# Designing a Nanobody Against Ribosomal Protein bS16

The target is the small ribosomal subunit protein bS16 from a Parcubacteria group organism. The surface addressed here poses a mixed chemical problem: greasy side chains lie along its strands, while charged and polar groups sit among them and in the nearby loops. A binder has to cover the greasy part and still leave the polar groups with acceptable partners.

The binder is a nanobody, a single antibody domain that reaches its target mainly through three loops, CDR1, CDR2 and CDR3. Residues in both chains are numbered sequentially from the first one shown.

Target sequence: MLVIRLQRIGKKHQAVFRIVLQDSRWKPQGKALEMLGFYNPHSKEKQIQTERVKFWISKGAQPSPTLHNMFVDAGIVTGEKVKHWQPKKGQAGKAKTEAKAEPVKEKIVAEASPAEVAS

Starting binder sequence: QVQLVESGGGPVEAGGSLRLSCAASGRIDGMYVFAWFRQAPGKEREFLSVLIWGINFPSIADSVKGRFTMSRDPAKITVYLQMNGLKPEDTAVYYCAAARPTVNFDFEDPDDYDDWGQGTQVTVSS

In silico complex, binder last:
Amino acid sequence: MLVIRLQRIGKKHQAVFRIVLQDSRWKPQGKALEMLGFYNPHSKEKQIQTERVKFWISKGAQPSPTLHNMFVDAGIVTGEKVKHWQPKKGQAGKAKTEAKAEPVKEKIVAEASPAEVAS
Amino acid sequence: QVQLVESGGGPVEAGGSLRLSCAASGRIDGMYVFAWFRQAPGKEREFLSVLIWGINFPSIADSVKGRFTMSRDPAKITVYLQMNGLKPEDTAVYYCAAARPTVNFDFEDPDDYDDWGQGTQVTVSS
């Protein structure tokens, strides 16, 4: 299964991400099939390859919850944002929740679940 | 393809400052990265800094952290290297480089960059 993930490329404590297409079975910090953009979580600046992202989503690629919400905000996909009320670890998200806020994250990789399929 | 033209080099006294400029021409999108390298006589090219254009994210090599900063002017499609506290060991030819990275891109490897400026000489006298 193809997934779209955030992959950290900065030094510790200076997080910057690239947006990558991967096989879901591959290590999140490992090799990637295609680079789809960059994201700085501190400045919130992003560079997204919109046409490539749309293409892969149309082929069944599943973005992480963080990227799904980012793509909704950018108008790249339609749908509800994923909402995460529980800051504690331990619940894999269902995409059914009301999309108001992104999860609070200390981890930079947002690959735990597909954001999209439950609704 | 991107063409790069460096300027701002020259002689400077130890402890002084210089700002190098690298003007880019051609089509630049936000996926491009720009880097500064330097090469002292008889040495290999040394990575100094990189900037991811679309998110304006600069990163500085530890060897020059605190003295050098990298920045951009998007209106002029130009990147800068501000060099403060210059030392005689900073004497080198300084190069601007650019690339549109692939999935296997190493930001610090000069062999991964496609486009290079001509270089500008910085000479720091004691």

Structures and outcomes alike are computed, not measured; they are a prediction model's expectations and may not reflect real binding.

In the starting model, the binder's M31 (CDR1) lies against the target's M35, G37, F38, Q47 and Q49. From CDR2, I52 covers F38, I55 reaches F38, N40, E45 and K46, and F57 sits on Q14 and V16. From CDR3, P101 meets M35, F107 meets I9, and V103 nestles against A32, E34 and M35 while its backbone hydrogen-bonds to R18. Two polar links complete the picture: binder D62, in the framework, forms a salt bridge with target K11, and binder R100 hydrogen-bonds to target Q49.

## I55Q

The first candidate changes I55 in CDR2, a greasy residue touching the target's F38, N40, E45 and K46, to glutamine. The modelled complex between the target and the I55Q variant binds far less tightly than the parent sequence, which stays unchanged. The model finds no placement for Q55 that it trusts, so its contacts can't be read. A likely reason is that glutamine's polar end is a poor substitute for isoleucine against F38.

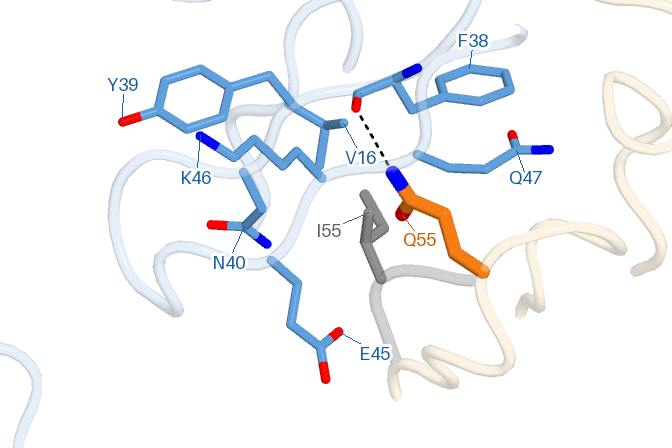
Close-up of I55Q, with the old side chain in gray, the new one in orange and target residues, including F38, N40, E45 and K46, in blue. These views use one predicted model apiece and draw its polar contacts as dashes; the description keeps to bonds found in a majority of the models.

## M31S and F107Y

Two mutations arrive together. M31 in CDR1 spans the target's M35, G37, F38, Q47 and Q49, and becomes serine; F107 in CDR3 rests on I9 and becomes tyrosine. The M31S, F107Y variant of the binder loses a great deal of predicted affinity, so the parent sequence is kept. Neither new side chain is placed with confidence. Serine is much smaller and more polar than methionine, which may leave the greasy patch poorly covered, but the pair can't be separated here.

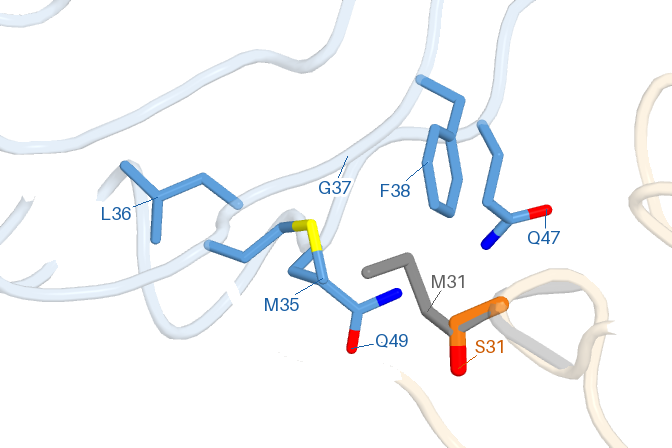
Close-up of M31S, laid onto the earlier design's pose, with target residues M35, G37, F38, Q47 and Q49.

## M31G and F57Y

This candidate changes M31, with the same broad set of contacts, to glycine, and F57 in CDR2, which lies on the target's Q14 and V16, to tyrosine. Here's the takeaway for M31G with F57Y: predicted binding deteriorates sharply, and the parent sequence stands. Y57 keeps both neighbors and its side chain adds a hydrogen bond to the backbone of Q14, whereas G31 only grazes F38 and Q47. Glycine has no side chain to cover the greasy surface, a probable cause of the loss, though the mutations were made together.

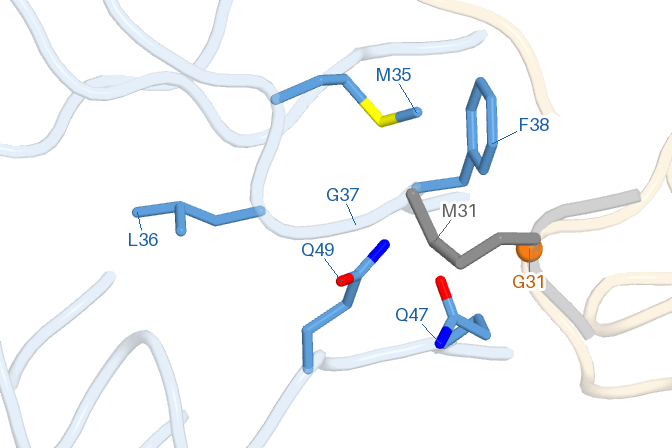
Close-up of M31G, with target residues M35, G37, F38, Q47 and Q49.

## N56S and F107L

N56 in CDR2 has only a faint contact with the target's E45 and becomes serine; F107, resting on I9, becomes leucine. The modelled complex between the target and the N56S, F107L variant binds less tightly than the parent sequence, which is retained. S56 still just brushes E45, L107 has little hold on I9, and the unchanged V103 no longer reaches M35. Leucine lacks phenylalanine's broad aromatic face, which may explain the weaker contact with I9; how much each mutation contributes is unknown.

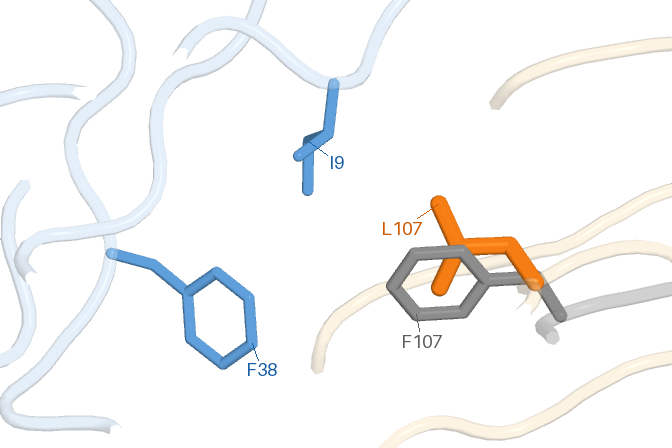
Close-up of F107L, with target residues I9 and F38.

## F57Y and P58T

F57, lying on the target's Q14 and V16, becomes tyrosine again, this time beside a change of P58, which lightly touches Q14, to threonine. The F57Y, P58T variant of the binder gains predicted affinity and becomes the new parent sequence. The contacts do not explain why: Y57 stays on V16 but no longer leans on Q14, and T58 has no lasting contact with the target. The gain belongs to the pair, since neither mutation has been tested alone.

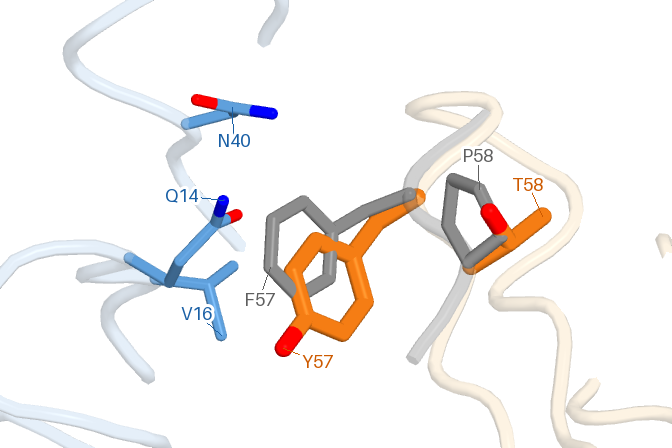
Close-up of F57Y and P58T, with target residues Q14, V16 and N40.

## P101W

In the new parent sequence, P101 of CDR3 touches the target's F38. This candidate replaces it with tryptophan. Here's the takeaway for P101W: predicted binding deteriorates sharply, so the parent sequence carries on. W101 actually covers more, meeting I9, M35 and F38, and Y57 gains a hydrogen bond to Q14. But the whole pose shifts, perhaps because such a bulky side chain does not fit where proline did. Added contacts do not guarantee a better complex.

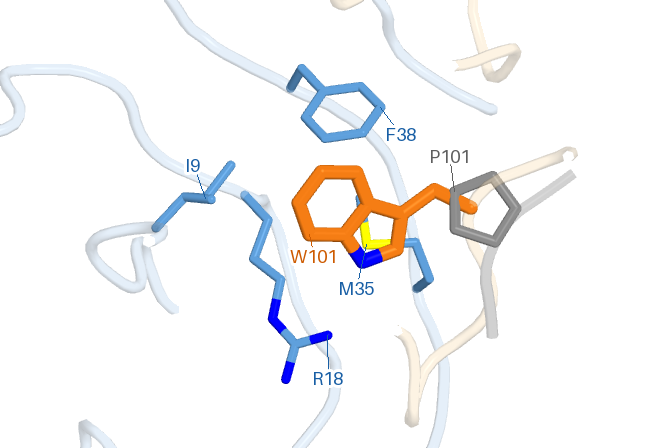
Close-up of P101W, with target residues I9, R18, M35 and F38.

## M31N

M31, still spanning the target's M35, G37, F38, Q47 and Q49, becomes asparagine, with nothing else altered. The modelled complex between the target and the M31N variant binds far less tightly than the parent sequence, which remains in place. N31 holds on to Q47 and Q49 but gives up M35, G37 and F38. That division makes chemical sense: a polar side chain can sit beside glutamines, yet is a weak partner for methionine and phenylalanine.

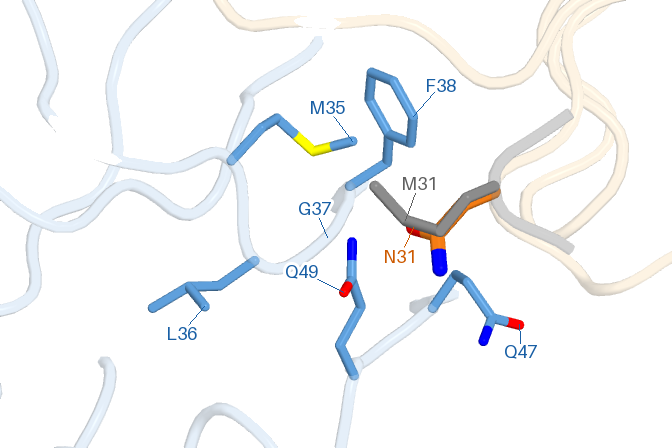
Close-up of M31N, with target residues M35, G37, F38, Q47 and Q49.

## I55Y and Y57F

I55, on the target's F38, N40, E45 and K46, becomes tyrosine, while Y57, on V16, returns to phenylalanine. The I55Y, Y57F variant of the binder loses much of its predicted affinity, and the parent sequence is unchanged. Neither residue settles into a position the model is sure of. Tyrosine is larger than isoleucine and carries a polar group, so it may fit poorly at position 55, but the reversal at 57 could also contribute.

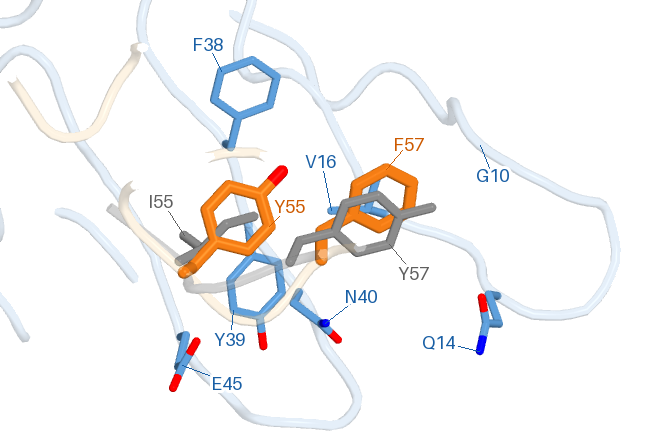
Close-up of I55Y and Y57F, with target residues V16, F38, N40 and E45.

## I55E and P101V

I55, with its contacts to the target's F38, N40, E45 and K46, becomes glutamate, and P101, on F38, becomes valine. Here's the takeaway for I55E with P101V: predicted binding deteriorates sharply, leaving the parent sequence as it was. The model is unsure where either new side chain goes. Glutamate's negative charge would probably be unwelcome near the target's E45 and beside F38, even with K46 close by. The effect of P101V can't be isolated.

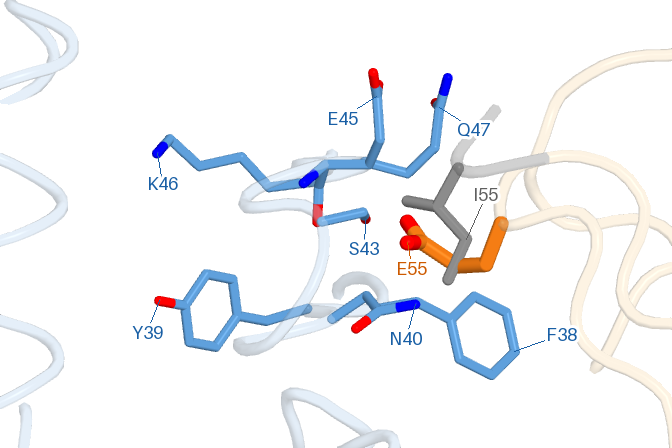
Close-up of I55E, with target residues F38, N40, E45 and K46.

## Y57W

Y57 in CDR2 lies on the target's V16 and here becomes tryptophan, the largest aromatic residue. The modelled complex between the target and the Y57W variant binds more tightly than the parent sequence, so Y57W joins F57Y's partner P58T in the new parent. W57 touches the same residue, V16, so the contact list alone does not account for the gain. Tryptophan's larger aromatic surface may simply cover that greasy valine better.

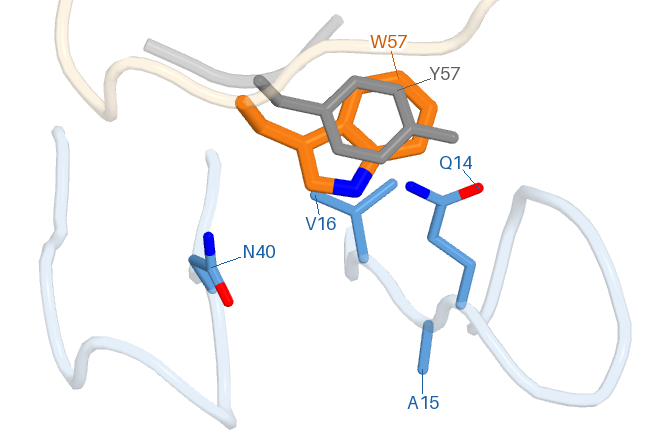
Close-up of Y57W, with target residues Q14, A15, V16 and N40.

## G30L and I55Y

G30 in CDR1 just brushes the target's Q47 and becomes leucine. I55, which in this parent touches Q47 as well as F38, N40, E45 and K46, becomes tyrosine. The G30L, I55Y variant of the binder loses much of its predicted affinity, and the parent sequence is kept. Again, no reliable placement emerges for either side chain. Tyrosine's size and polar group may suit position 55 badly, while leucine adds bulk where there was none; the two effects remain entangled.

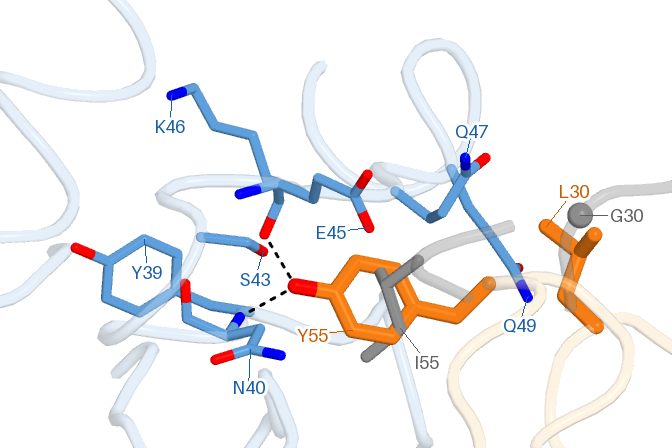
Close-up of G30L and I55Y, with target residues N40, E45, K46 and Q47.

## G30N

G30, with its faint touch on the target's Q47, becomes asparagine on its own. Here's the takeaway for G30N: predicted binding deteriorates sharply, and the parent sequence persists. Yet N30 lies against Q47 and hydrogen-bonds to it, so the contacts look richer than before. They don't explain the loss. One possibility is that any side chain here costs the loop some of glycine's freedom.

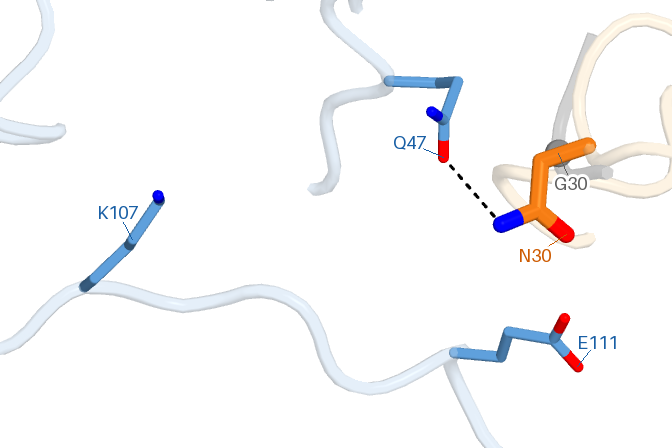
Close-up of G30N, with target residues Q47, K107 and E111.

## G30S

The same glycine, barely meeting the target's Q47, now becomes serine, a smaller polar residue than asparagine. The modelled complex between the target and the G30S variant binds far less tightly than the parent sequence, which stays put. S30 also gains a hydrogen bond to Q47 and lies against it, so the contacts again leave the result unexplained. Even a small side chain appears costly at this position.

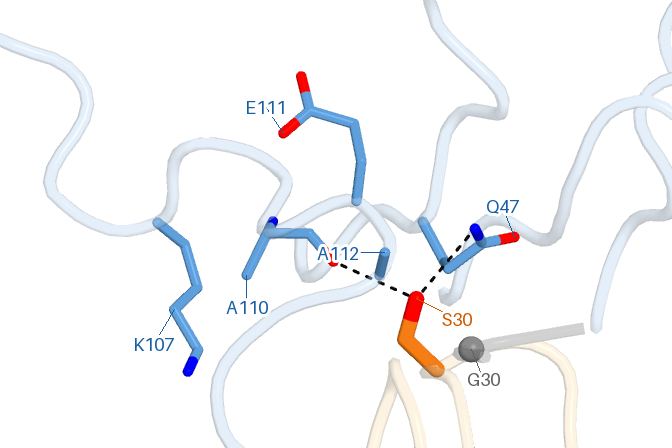
Close-up of G30S, with target residues Q47, K107, A110, E111 and A112.

## D29E and F107W

D29 in CDR1 has no lasting contact with the target and becomes glutamate, keeping its negative charge. F107, on I9, becomes tryptophan. The D29E, F107W variant of the binder loses predicted affinity, so the parent sequence is retained. E29 still makes no steady contact, W107 touches both I9 and G10, and P101 adds M35. Nothing in these contacts explains the decline, and neither mutation can be singled out.

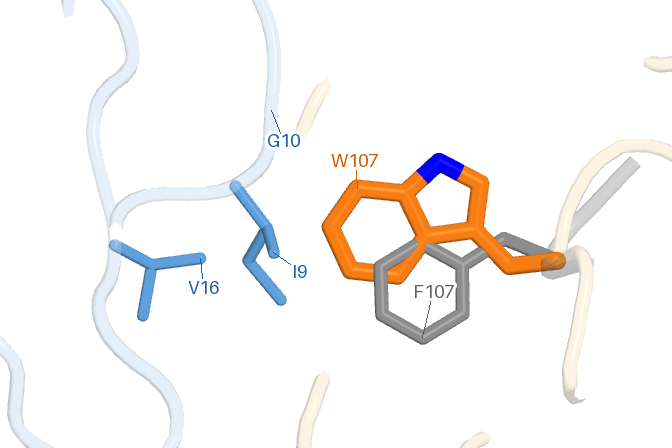
Close-up of F107W, with target residues I9, G10 and V16.

## D29Y and N56L

D29, still without a steady target contact, becomes tyrosine; N56, which skims the target's E45, becomes leucine. Here's the takeaway for D29Y with N56L: predicted binding deteriorates sharply, and the parent sequence holds its place. Y29 finds no lasting partner, L56 only grazes N40 and E45, and R100 loses its hydrogen bond to Q49. Greasy leucine is a poor match for charged E45, which may contribute, but the candidate doesn't separate the two mutations.

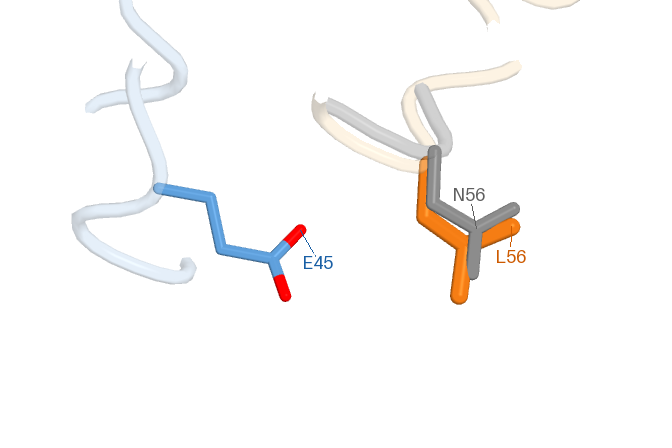
Close-up of N56L, with target residue E45.

## P101W and V103M

P101, on the target's F38, becomes tryptophan again, now in the updated parent. V103, which covers A32, E34 and M35 while its backbone hydrogen-bonds to R18, becomes methionine. The modelled complex between the target and the P101W, V103M variant binds far less tightly than the parent sequence, which is unchanged. W101 meets I9, M35 and F38; M103 keeps the backbone bond but trades M35 for L33. W57 gains contact with G10 and a hydrogen bond to the backbone of Q14, while F107 leaves I9. Tryptophan's bulk may again be disruptive, though V103M's share is unknown.

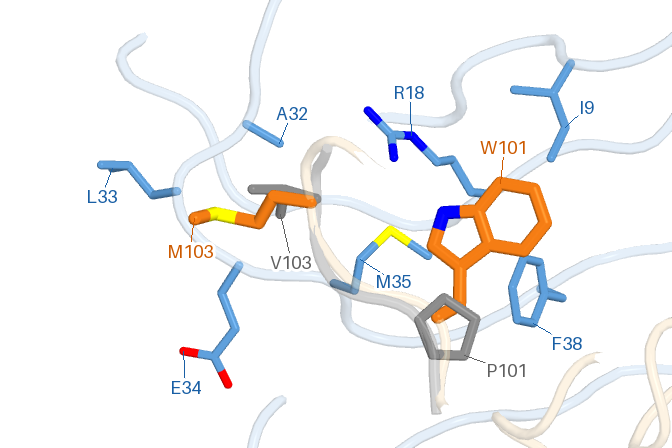
Close-up of P101W and V103M, with target residues I9, R18, A32, L33, E34, M35 and F38.

## P101F and F107T

P101, on the target's F38, becomes phenylalanine, and F107, on I9, becomes threonine. The P101F, F107T variant of the binder loses predicted affinity, and the parent sequence remains. F101 spreads over I9, M35 and F38, while T107 has no steady contact with the target. Small, partly polar threonine can't offer phenylalanine's greasy surface, a plausible weakness that F101's reach to I9 does not make up for. The two mutations are not separated.

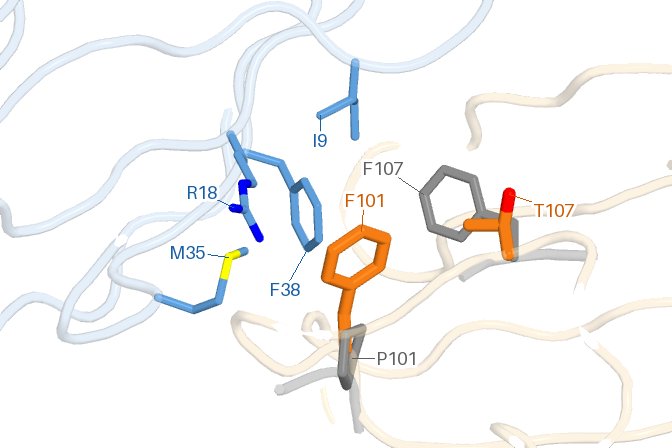
Close-up of P101F and F107T, with target residues I9, R18, M35 and F38.

## The final design

The best candidate overall is the starting binder carrying F57W and P58T, and its predicted binding is far better than the start's. The model is confident in this interface.

Final binder sequence: QVQLVESGGGPVEAGGSLRLSCAASGRIDGMYVFAWFRQAPGKEREFLSVLIWGINWTSIADSVKGRFTMSRDPAKITVYLQMNGLKPEDTAVYYCAAARPTVNFDFEDPDDYDDWGQGTQVTVSS

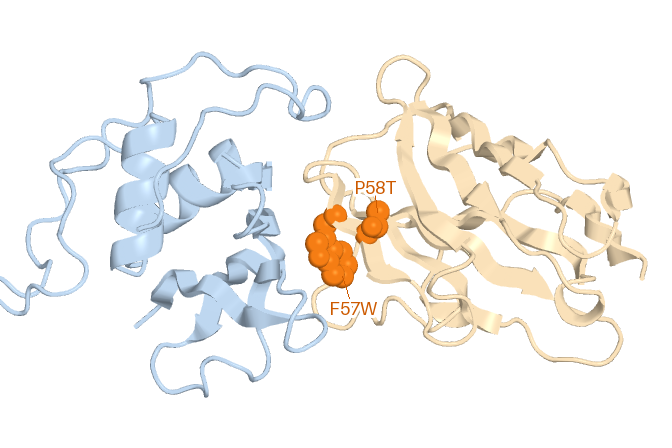
The whole final complex, with the target in pale blue, the binder in pale orange and the side chains that differ from the start as orange spheres.

## What this target wants from a binder

The predictions favor a greasy center with a few well-placed polar links. Position 31 calls for methionine's long, greasy side chain over the target's M35, G37 and F38; serine, glycine and asparagine all fare much worse, and asparagine does so alone. Position 55 favors isoleucine. Glutamine fails there by itself, and the candidates with glutamate or tyrosine also fall sharply, though each of those carries a second mutation.

Position 57 favors a large aromatic residue against V16. Tryptophan improves on tyrosine in a direct comparison, while the earlier gain with tyrosine is shared with P58T. Position 30 favors glycine: asparagine and serine each lose badly despite a new hydrogen bond to Q47.

In CDR3, proline at 101 is best left alone, since tryptophan alone is strongly disfavored even with more contacts. Phenylalanine at 107, facing I9, also looks worth keeping, but every replacement there came with another change. The same caution applies to V103. I52 on F38, D62 with K11 and R100 with Q49 were never varied, so keeping them is sensible, not proven necessary.

What to avoid, then, is polarity or lost bulk at 31, polar or charged replacements at 55, side chains at 30, and tryptophan at 101. Above all, the predictions warn against counting contacts as if each one were a gain.